# Designing a minibinder against a DUF5666 domain

The target is a DUF5666 domain-containing protein from Bacteroidota.

Target sequence: MSSPVSNRLQYDGHEKRIFQINASMSVRGNNTGSFFAFFIVKNGNSASSLDETATLMRINTTADITPVSITGTVSLNPGDFIEIWGQRVSGSGTTNLSIFSLNMSIN

Starting binder: LPDDPDADLVVIVKDDDGDEKVFYVDLDEPTVFDAQLDNARIRVEVENGTVTIQITDMELDFALSGDERVIIARIYVN

Computed backbone of the complex, before any changes:
């Protein structure tokens, strides 16, 4: 049994609409020194990422669960979708990023 | 394509075991969705035109190297 699309919020309205998006997560990394960015991406295209929504975090501890928040406004047409991405933006080797919760509001 | 053409938003949450839940949201209809996956509890609330998504009791582990990315959540505007 296949699923249509995973981990997406798809807008199905008839008109262009502006959405306010707030999200918070609890995260932990397994090594120190890496920088991560968390941001909103429209339609899976990193060139359309909303840089003004980006939150940067350096992993400073491997023991603590750290809160991360994203807030932003996005204009969407019917058929558009948004995603919340986490991306390592600097560091070497492999970093495990653990996510323990997500709380998100869209209006 | 969403199966409910009257929905305003389609919320799709997939855990790291490949299980997923899909919620068809009408922004004008107050409601609460509550779902349990093996390693996550999902609550979606609709009230006063606001959708709140809470995912708890979870642990998603991603191994990332270089500039690899992970998709944490996806919201489809219908």
């Amino acid at each position: 049994m296949s699923s249509p699309v995973s981990n997406r919020l798809q807008y199905d309205g008839h008109e262009k609409r502006i959405f306010q998006i707030n999200a918070s997560m609890s995260v932990r990394g397994n090594n120190t020194g890496s920088f991560f960015a968390f941001f909103i991406v429209k339609n899976g295209n990193s060139a359309s990422s909303l840089d003004e929504t980006a939150t940067l975090m350096r992993i400073n501890t491997t023991a603590d669960i750290t809160p991360v928040s994203i807030t932003g406004t996005v204009s969407l047409n019917p058929g558009d979708f948004i995603e919340i991405w986490g991306q390592r933006v600097s560091g070497s080797g492999t970093t495990n990023l653990s996510i323990f919760s997500l709380n998100m509001s869209i209006n | 394509l969403p199966d409910d053409p009257d929905a305003d938003l389609v919320v799709i949450v997939k855990d790291d075991d490949g299980d997923e839940k899909v919620f068809y949201v009408d922004l004008d209809e107050p409601t609460v969705f509550d779902a349990q996956l093996d390693n996550a509890r999902i609550r979606v609330e609709v009230e006063n035109g606001t959708v709140t998504i809470q995912i708890t009791d979870m642990e998603l582990d991603f191994a990332l190297s270089g500039d690899e990315r992970v998709i944490i959540a996806r919201i489809y505007v219908n």

All structures here are computed, and each mutation's effect is inferred from those predictions rather than measured.

## Binder strand 6 and the target's N-terminal segment

Judged against the starting design, our running best, trial 1's Tyr76 to Ser and Val77 to Glu confer no predicted change in binding. Ser76 hydrogen-bonds to target Gln10. Glu77 keeps valine's contacts with target Phe19 and Leu76 and bonds to Tyr11, Asp12 and Gly13. The extra polar bonds may merely repay the cost of shedding water, and neither mutation is kept.

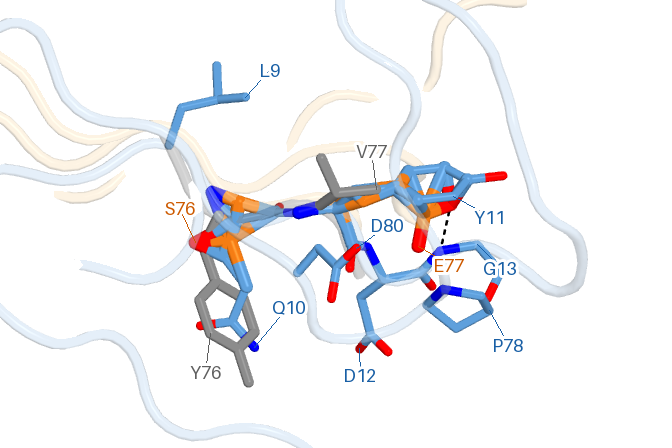
Val77 to Glu and Tyr76 to Ser beside target Leu9 through Gly13, with old side chains gray, new ones orange and target residues blue. Here and below, any dashes link polar atoms that lie close in one sampled model; a bond that most other predictions lack is treated as absent in the text.

Trial 2's variant, Gln54 to Phe with Asn78 to Pro, is modelled as no different a binder and is set aside. Phe54 rests against target Asn103, which glutamine only grazed. Proline, lacking a backbone NH, gives up Asn78's hydrogen bonds to target Tyr11, Asp12 and Gly13, suggesting these contribute little.

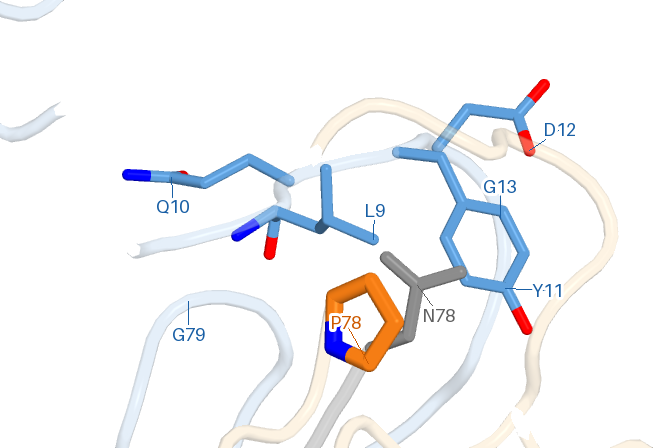
Asn78 to Pro near target Leu9 through Gly13.

In trial 3, Gly66 to Ser and Ile75 to Val are predicted to leave binding unchanged and are not retained. Ser66 trades glycine's backbone bond to target Arg88 for contact with Ser90. Valine still reaches target Ile82, Met104 and Ile106, so this hydrophobic patch apparently accepts either branched side chain.

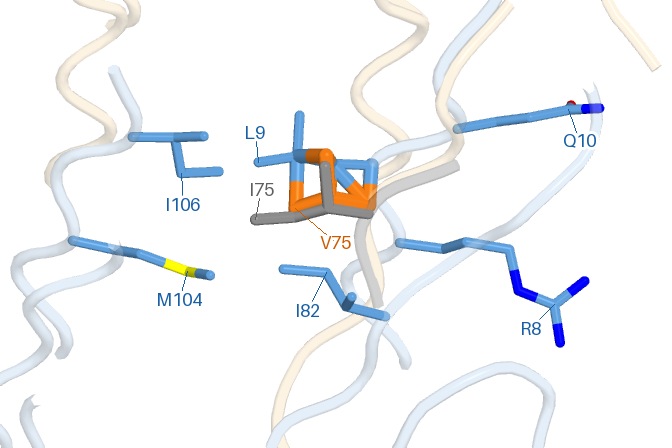
Ile75 to Val with target Ile82, Met104 and Ile106.

If the binder acquires Ile72 to Phe and Tyr76 to Arg, as in trial 4, the complex is expected to be as stable as before. Phe72 keeps isoleucine's contacts with target Met25, Phe38, Ile84 and Ile99, adding Trp85 and Gly86. Arg76 lets go of target Leu9 through Tyr11 but still touches Phe81. Gain and loss may cancel, and the running best stands.

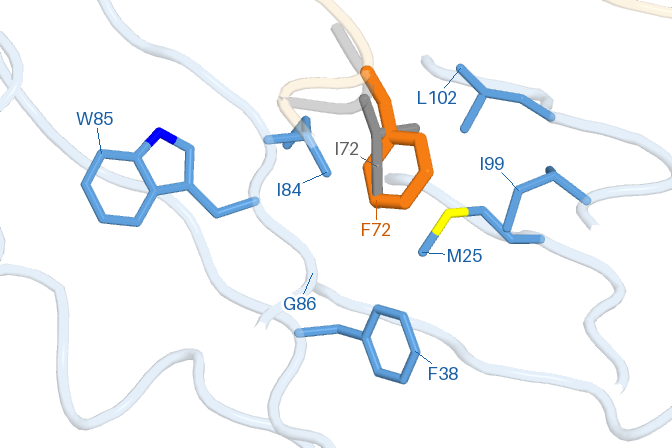
Ile72 to Phe among target Met25, Phe38, Ile84 and Ile99.

With Ile12 to Val and Arg74 to Lys, trial 5's predicted affinity stays level, so the starting design continues. Val12 loses contact with target Ser6 and Arg8. Lys74 also leaves that segment but preserves the salt bridge to target Glu83. The target's N-terminal segment increasingly looks dispensable.

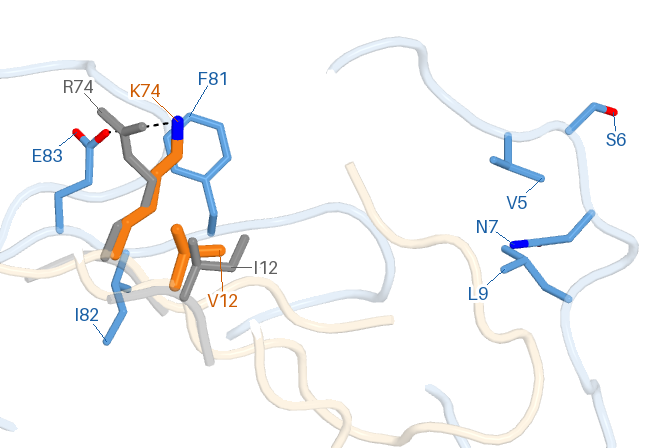
Arg74 to Lys and Ile12 to Val with target Ser6, Asn7, Phe81 and Glu83.

## The paired strands and the hydrophobic surface between them

Trial 6's mutations, Gln54 to Asn and Ala73 to Ile, boost predicted affinity, and both enter the running best. Asn54 hydrogen-bonds to target Asn103. Ile73 keeps alanine's backbone pairing with target Ile84 while reaching Leu102 and Met104. Isoleucine suits a strand and probably buries more hydrophobic surface, though either mutation could be responsible.

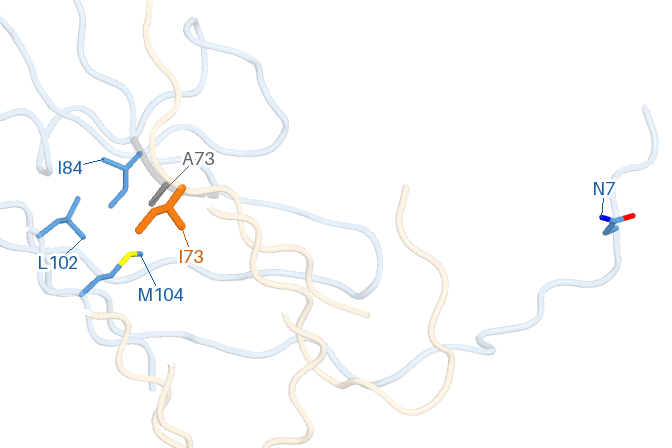
Ala73 to Ile with target Ile84, Leu102 and Met104.

Judged against this running best, trial 7's Asp57 to Gly and Val70 to His confer improved binding in the prediction and are carried forward. His70 retains valine's backbone pairing with target Gly86. Asp57 had no steady contact, whereas Gly57 pairs with the backbone of target Ile99 and Phe100.

The register of strand 5, meaning which residues face each other, also slips. Binder Met58 now pairs with target Ile99 and binder Leu60 with Leu97, bringing Phe62 against target Phe36, Gly86, Gln87, Arg88 and Leu97. Glycine's flexibility plausibly permits this, although it is not tested alone.

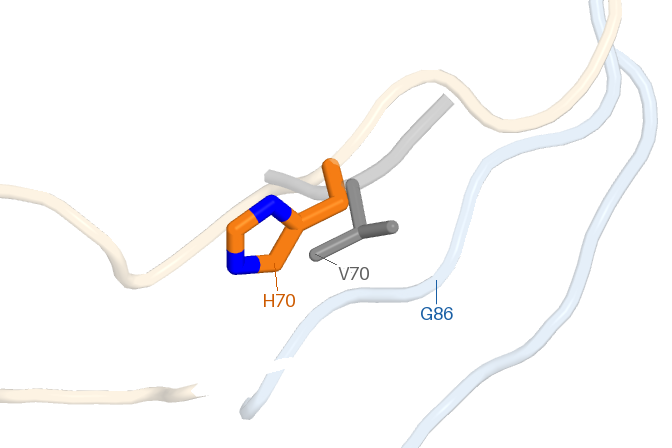
Val70 to His beside target Gly86.

The variant in trial 8, Phe62 to Met with Ile71 to Lys, is modelled as a weaker binder and is dropped. Lys71 touches target Glu83 and Trp85, as isoleucine did. Met62, however, leaves the site around target Phe36 for Leu97 and Ile99, the pose shifts, and binder Gly57 loses its pairing. The aromatic ring may help anchor the register.

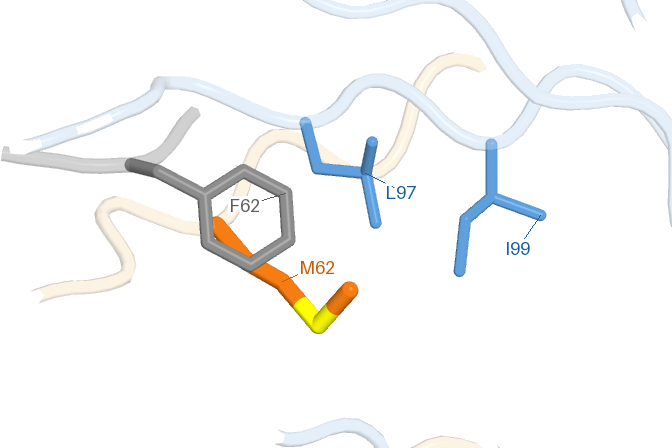
Phe62 to Met near target Leu97 and Ile99, with the old binder laid onto the new pose.

In trial 9, Ile55 to Phe and Met58 to Phe are predicted to weaken binding greatly, and both are discarded. Phe55 maintains the contacts with target Leu102, but Phe58 loses methionine's backbone bond to Ile99 and only brushes Phe100. Again the pose moves and binder Gly57 comes unpaired, perhaps because this stretch cannot accommodate the added bulk.

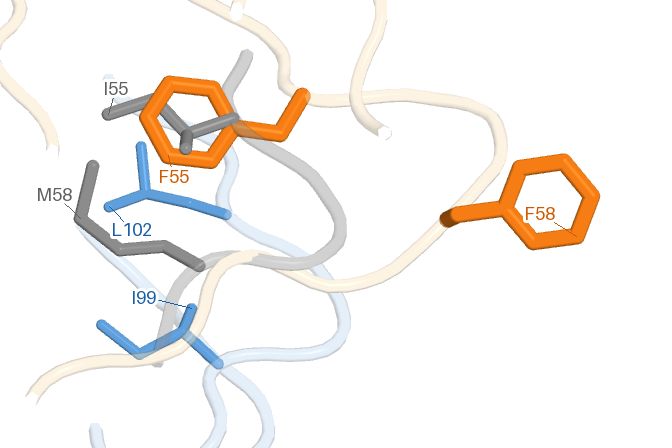
Ile55 to Phe and Met58 to Phe with target Ile99 and Leu102.

Should the binder take on trial 10's Asn54 to Ser and Ile72 to Tyr, the modelled complex is less stable, so the running best holds. Serine preserves the hydrogen bond to target Asn103. Tyr72 loses isoleucine's backbone pairing with target Ile84, and binder Glu68 loses its salt bridge to target Arg88. Since phenylalanine was tolerated at 72, ring size alone is an unlikely cause; the hydroxyl or the altered register may matter.

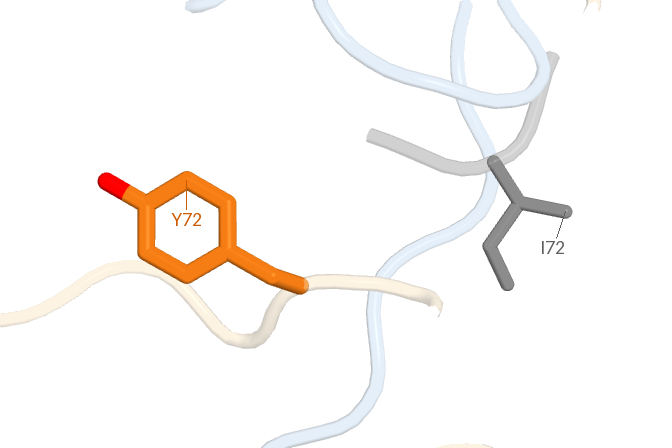
Ile72 to Tyr, with the old binder laid onto the new pose and no target residue close enough to draw.

With Met58 to Leu and Phe62 to Glu, trial 11's predicted affinity sinks far below the running best, and neither is kept. Leu58 stays paired with target Ile99. Glu62 abandons phenylalanine's site, barely reaching target Thr95 and Asn96, and binder Glu68 again parts from Arg88. A carboxylate is probably a poor substitute for a ring beside target Phe36 and Leu97, even with Arg88 nearby.

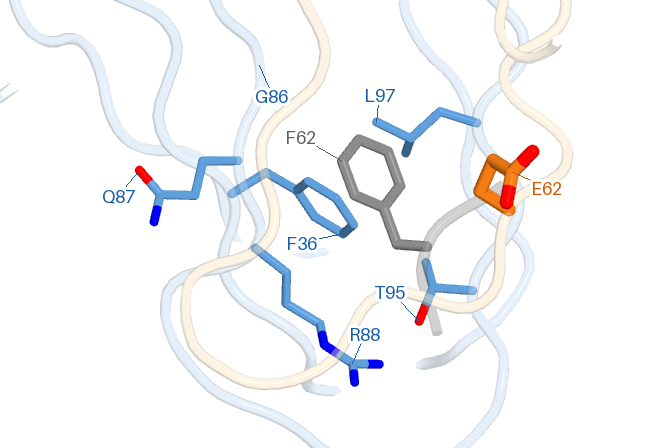
Phe62 to Glu with target Phe36, Arg88, Thr95 and Leu97.

Trial 12's mutations, Thr50 to Ser and Gly57 to Asn, compromise predicted affinity and are left behind. Ser50 still contacts target Asn107 and hydrogen-bonds to it. Asn57 loses glycine's pairing with target Ile99 and Phe100, while binder Met58 and Leu60 lose their previous backbone partners. This supports the inference that the register depends on glycine.

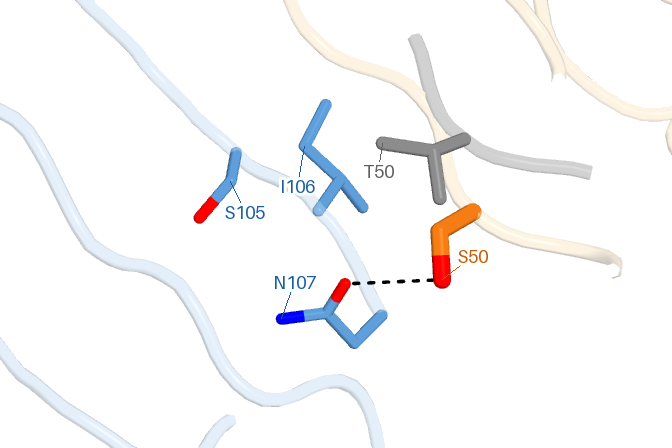
Thr50 to Ser beside target Ser105, Ile106 and Asn107.

Against the running best, trial 13's Leu9 to His and Val51 to Met confer diminished predicted binding and are not adopted. Binder position 9 only skims target Phe19 either way. Met51 loses valine's backbone pairing with target Ile106, and neighbouring binder Thr50 no longer rests against Asn107. Valine's branching favors an extended backbone, so replacing it may fray this end of the strand.

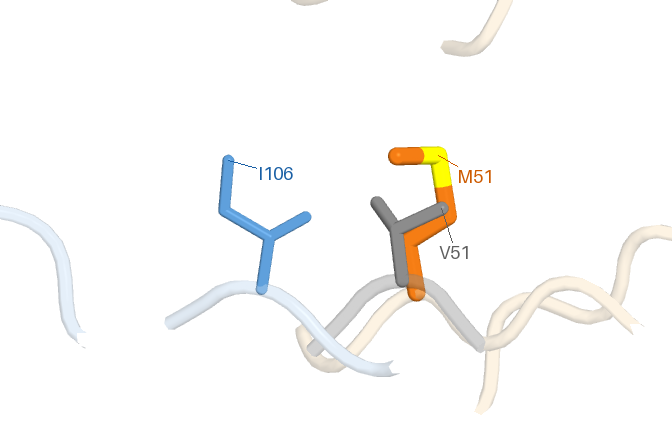
Val51 to Met beside target Ile106.

## The binder's C-terminal end and the target's Phe19 and Glu83

The variant in trial 14, Ala63 to Ser with Val77 to Phe, is modelled as a stronger binder and becomes the running best. Ser63 settles against target Thr94. Phe77 keeps valine's backbone pairing and its contacts with target Phe19 and Leu76, and extends to His14, Arg17, Asn77 and Pro78. Binder Asp8 also gains a hydrogen bond to target His14. The ring seems to fill space that valine left open, though serine may contribute.

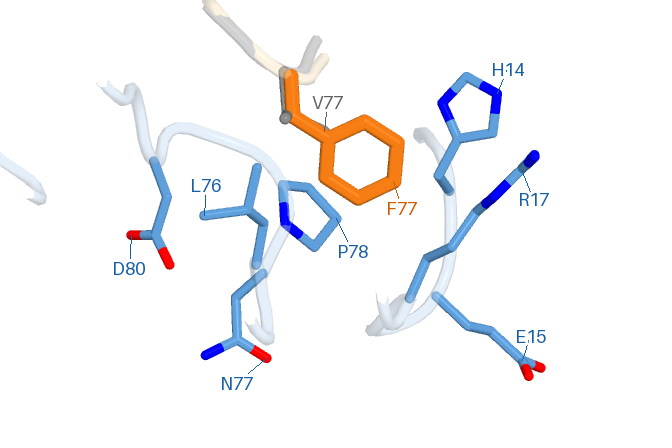
Val77 to Phe among target His14, Arg17, Leu76, Asn77 and Pro78.

In trial 15, Asp61 to Ser and Arg74 to Gln are predicted to weaken binding sharply and are rejected. Ser61 retains the hydrogen bond to target Asn96. Gln74 replaces the salt bridge to target Glu83 with a neutral hydrogen bond and loses contact with Phe81. Lysine kept both in trial 5 without apparent cost, which points toward a need for a long, positive side chain, although Ser61 cannot be excluded.

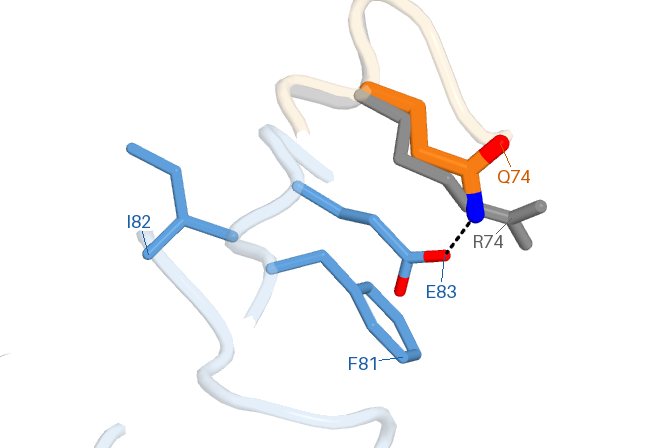
Arg74 to Gln with target Phe81, Ile82 and Glu83.

With trial 16's Asp8 to Gln and Phe77 to Tyr, the complex is expected to remain as stable as before, and the running best stays. Both positions lose touch with target His14. Tyr77 keeps the ring's other contacts, and its hydrogen bond to the backbone of target Glu15 may compensate.

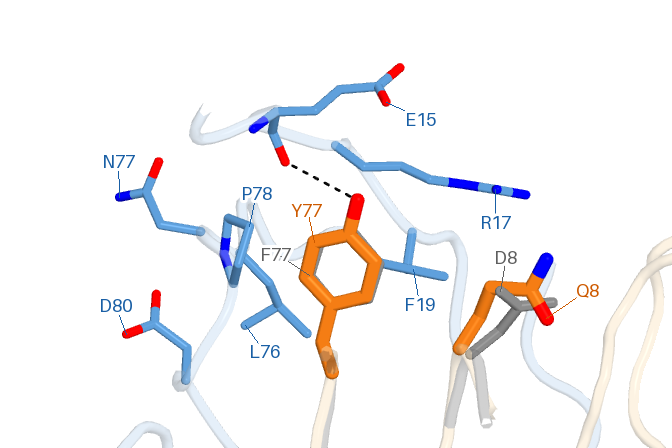
Phe77 to Tyr and Asp8 to Gln near target Glu15, Arg17, Phe19 and Leu76.

## What the target wants from a binder

The overall best comes from trial 14 and carries Gln54 to Asn, Asp57 to Gly, Ala63 to Ser, Val70 to His, Ala73 to Ile and Val77 to Phe. It is predicted to bind far better than the starting design, with a confidently modelled interface.

Final binder: LPDDPDADLVVIVKDDDGDEKVFYVDLDEPTVFDAQLDNARIRVEVENGTVTINITGMELDFSLSGDERHIIIRIYFN

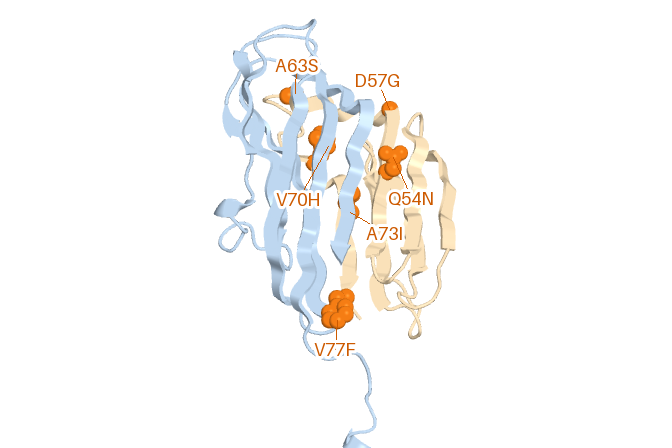
The final complex, with the target pale blue, the binder pale orange and side chains that differ from the start as orange spheres.

The predictions favor a binder that pairs strand 5 with target Thr95 through Ile106, and strand 6 with target Gly79 through Gly86. Because mutations come in pairs, the preferences for individual positions remain inferences.

Along binder strand 5, they favor branched hydrophobic residues at 51 and 55, a small polar residue at 54, glycine at 57 and phenylalanine at 62. Along strand 6, they favor isoleucine at 72 and 73, isoleucine or valine at 75, a positive side chain at 74 facing target Glu83, and an aromatic ring at 77 near target Phe19.

They disfavor replacing Gly57 or Phe62, neutralizing position 74, and introducing methionine at 51, tyrosine at 72 or rings at both 55 and 58. Extra hydrogen bonds near the target's N-terminus bring no predicted gain, whereas most predicted losses accompany disrupted backbone pairing.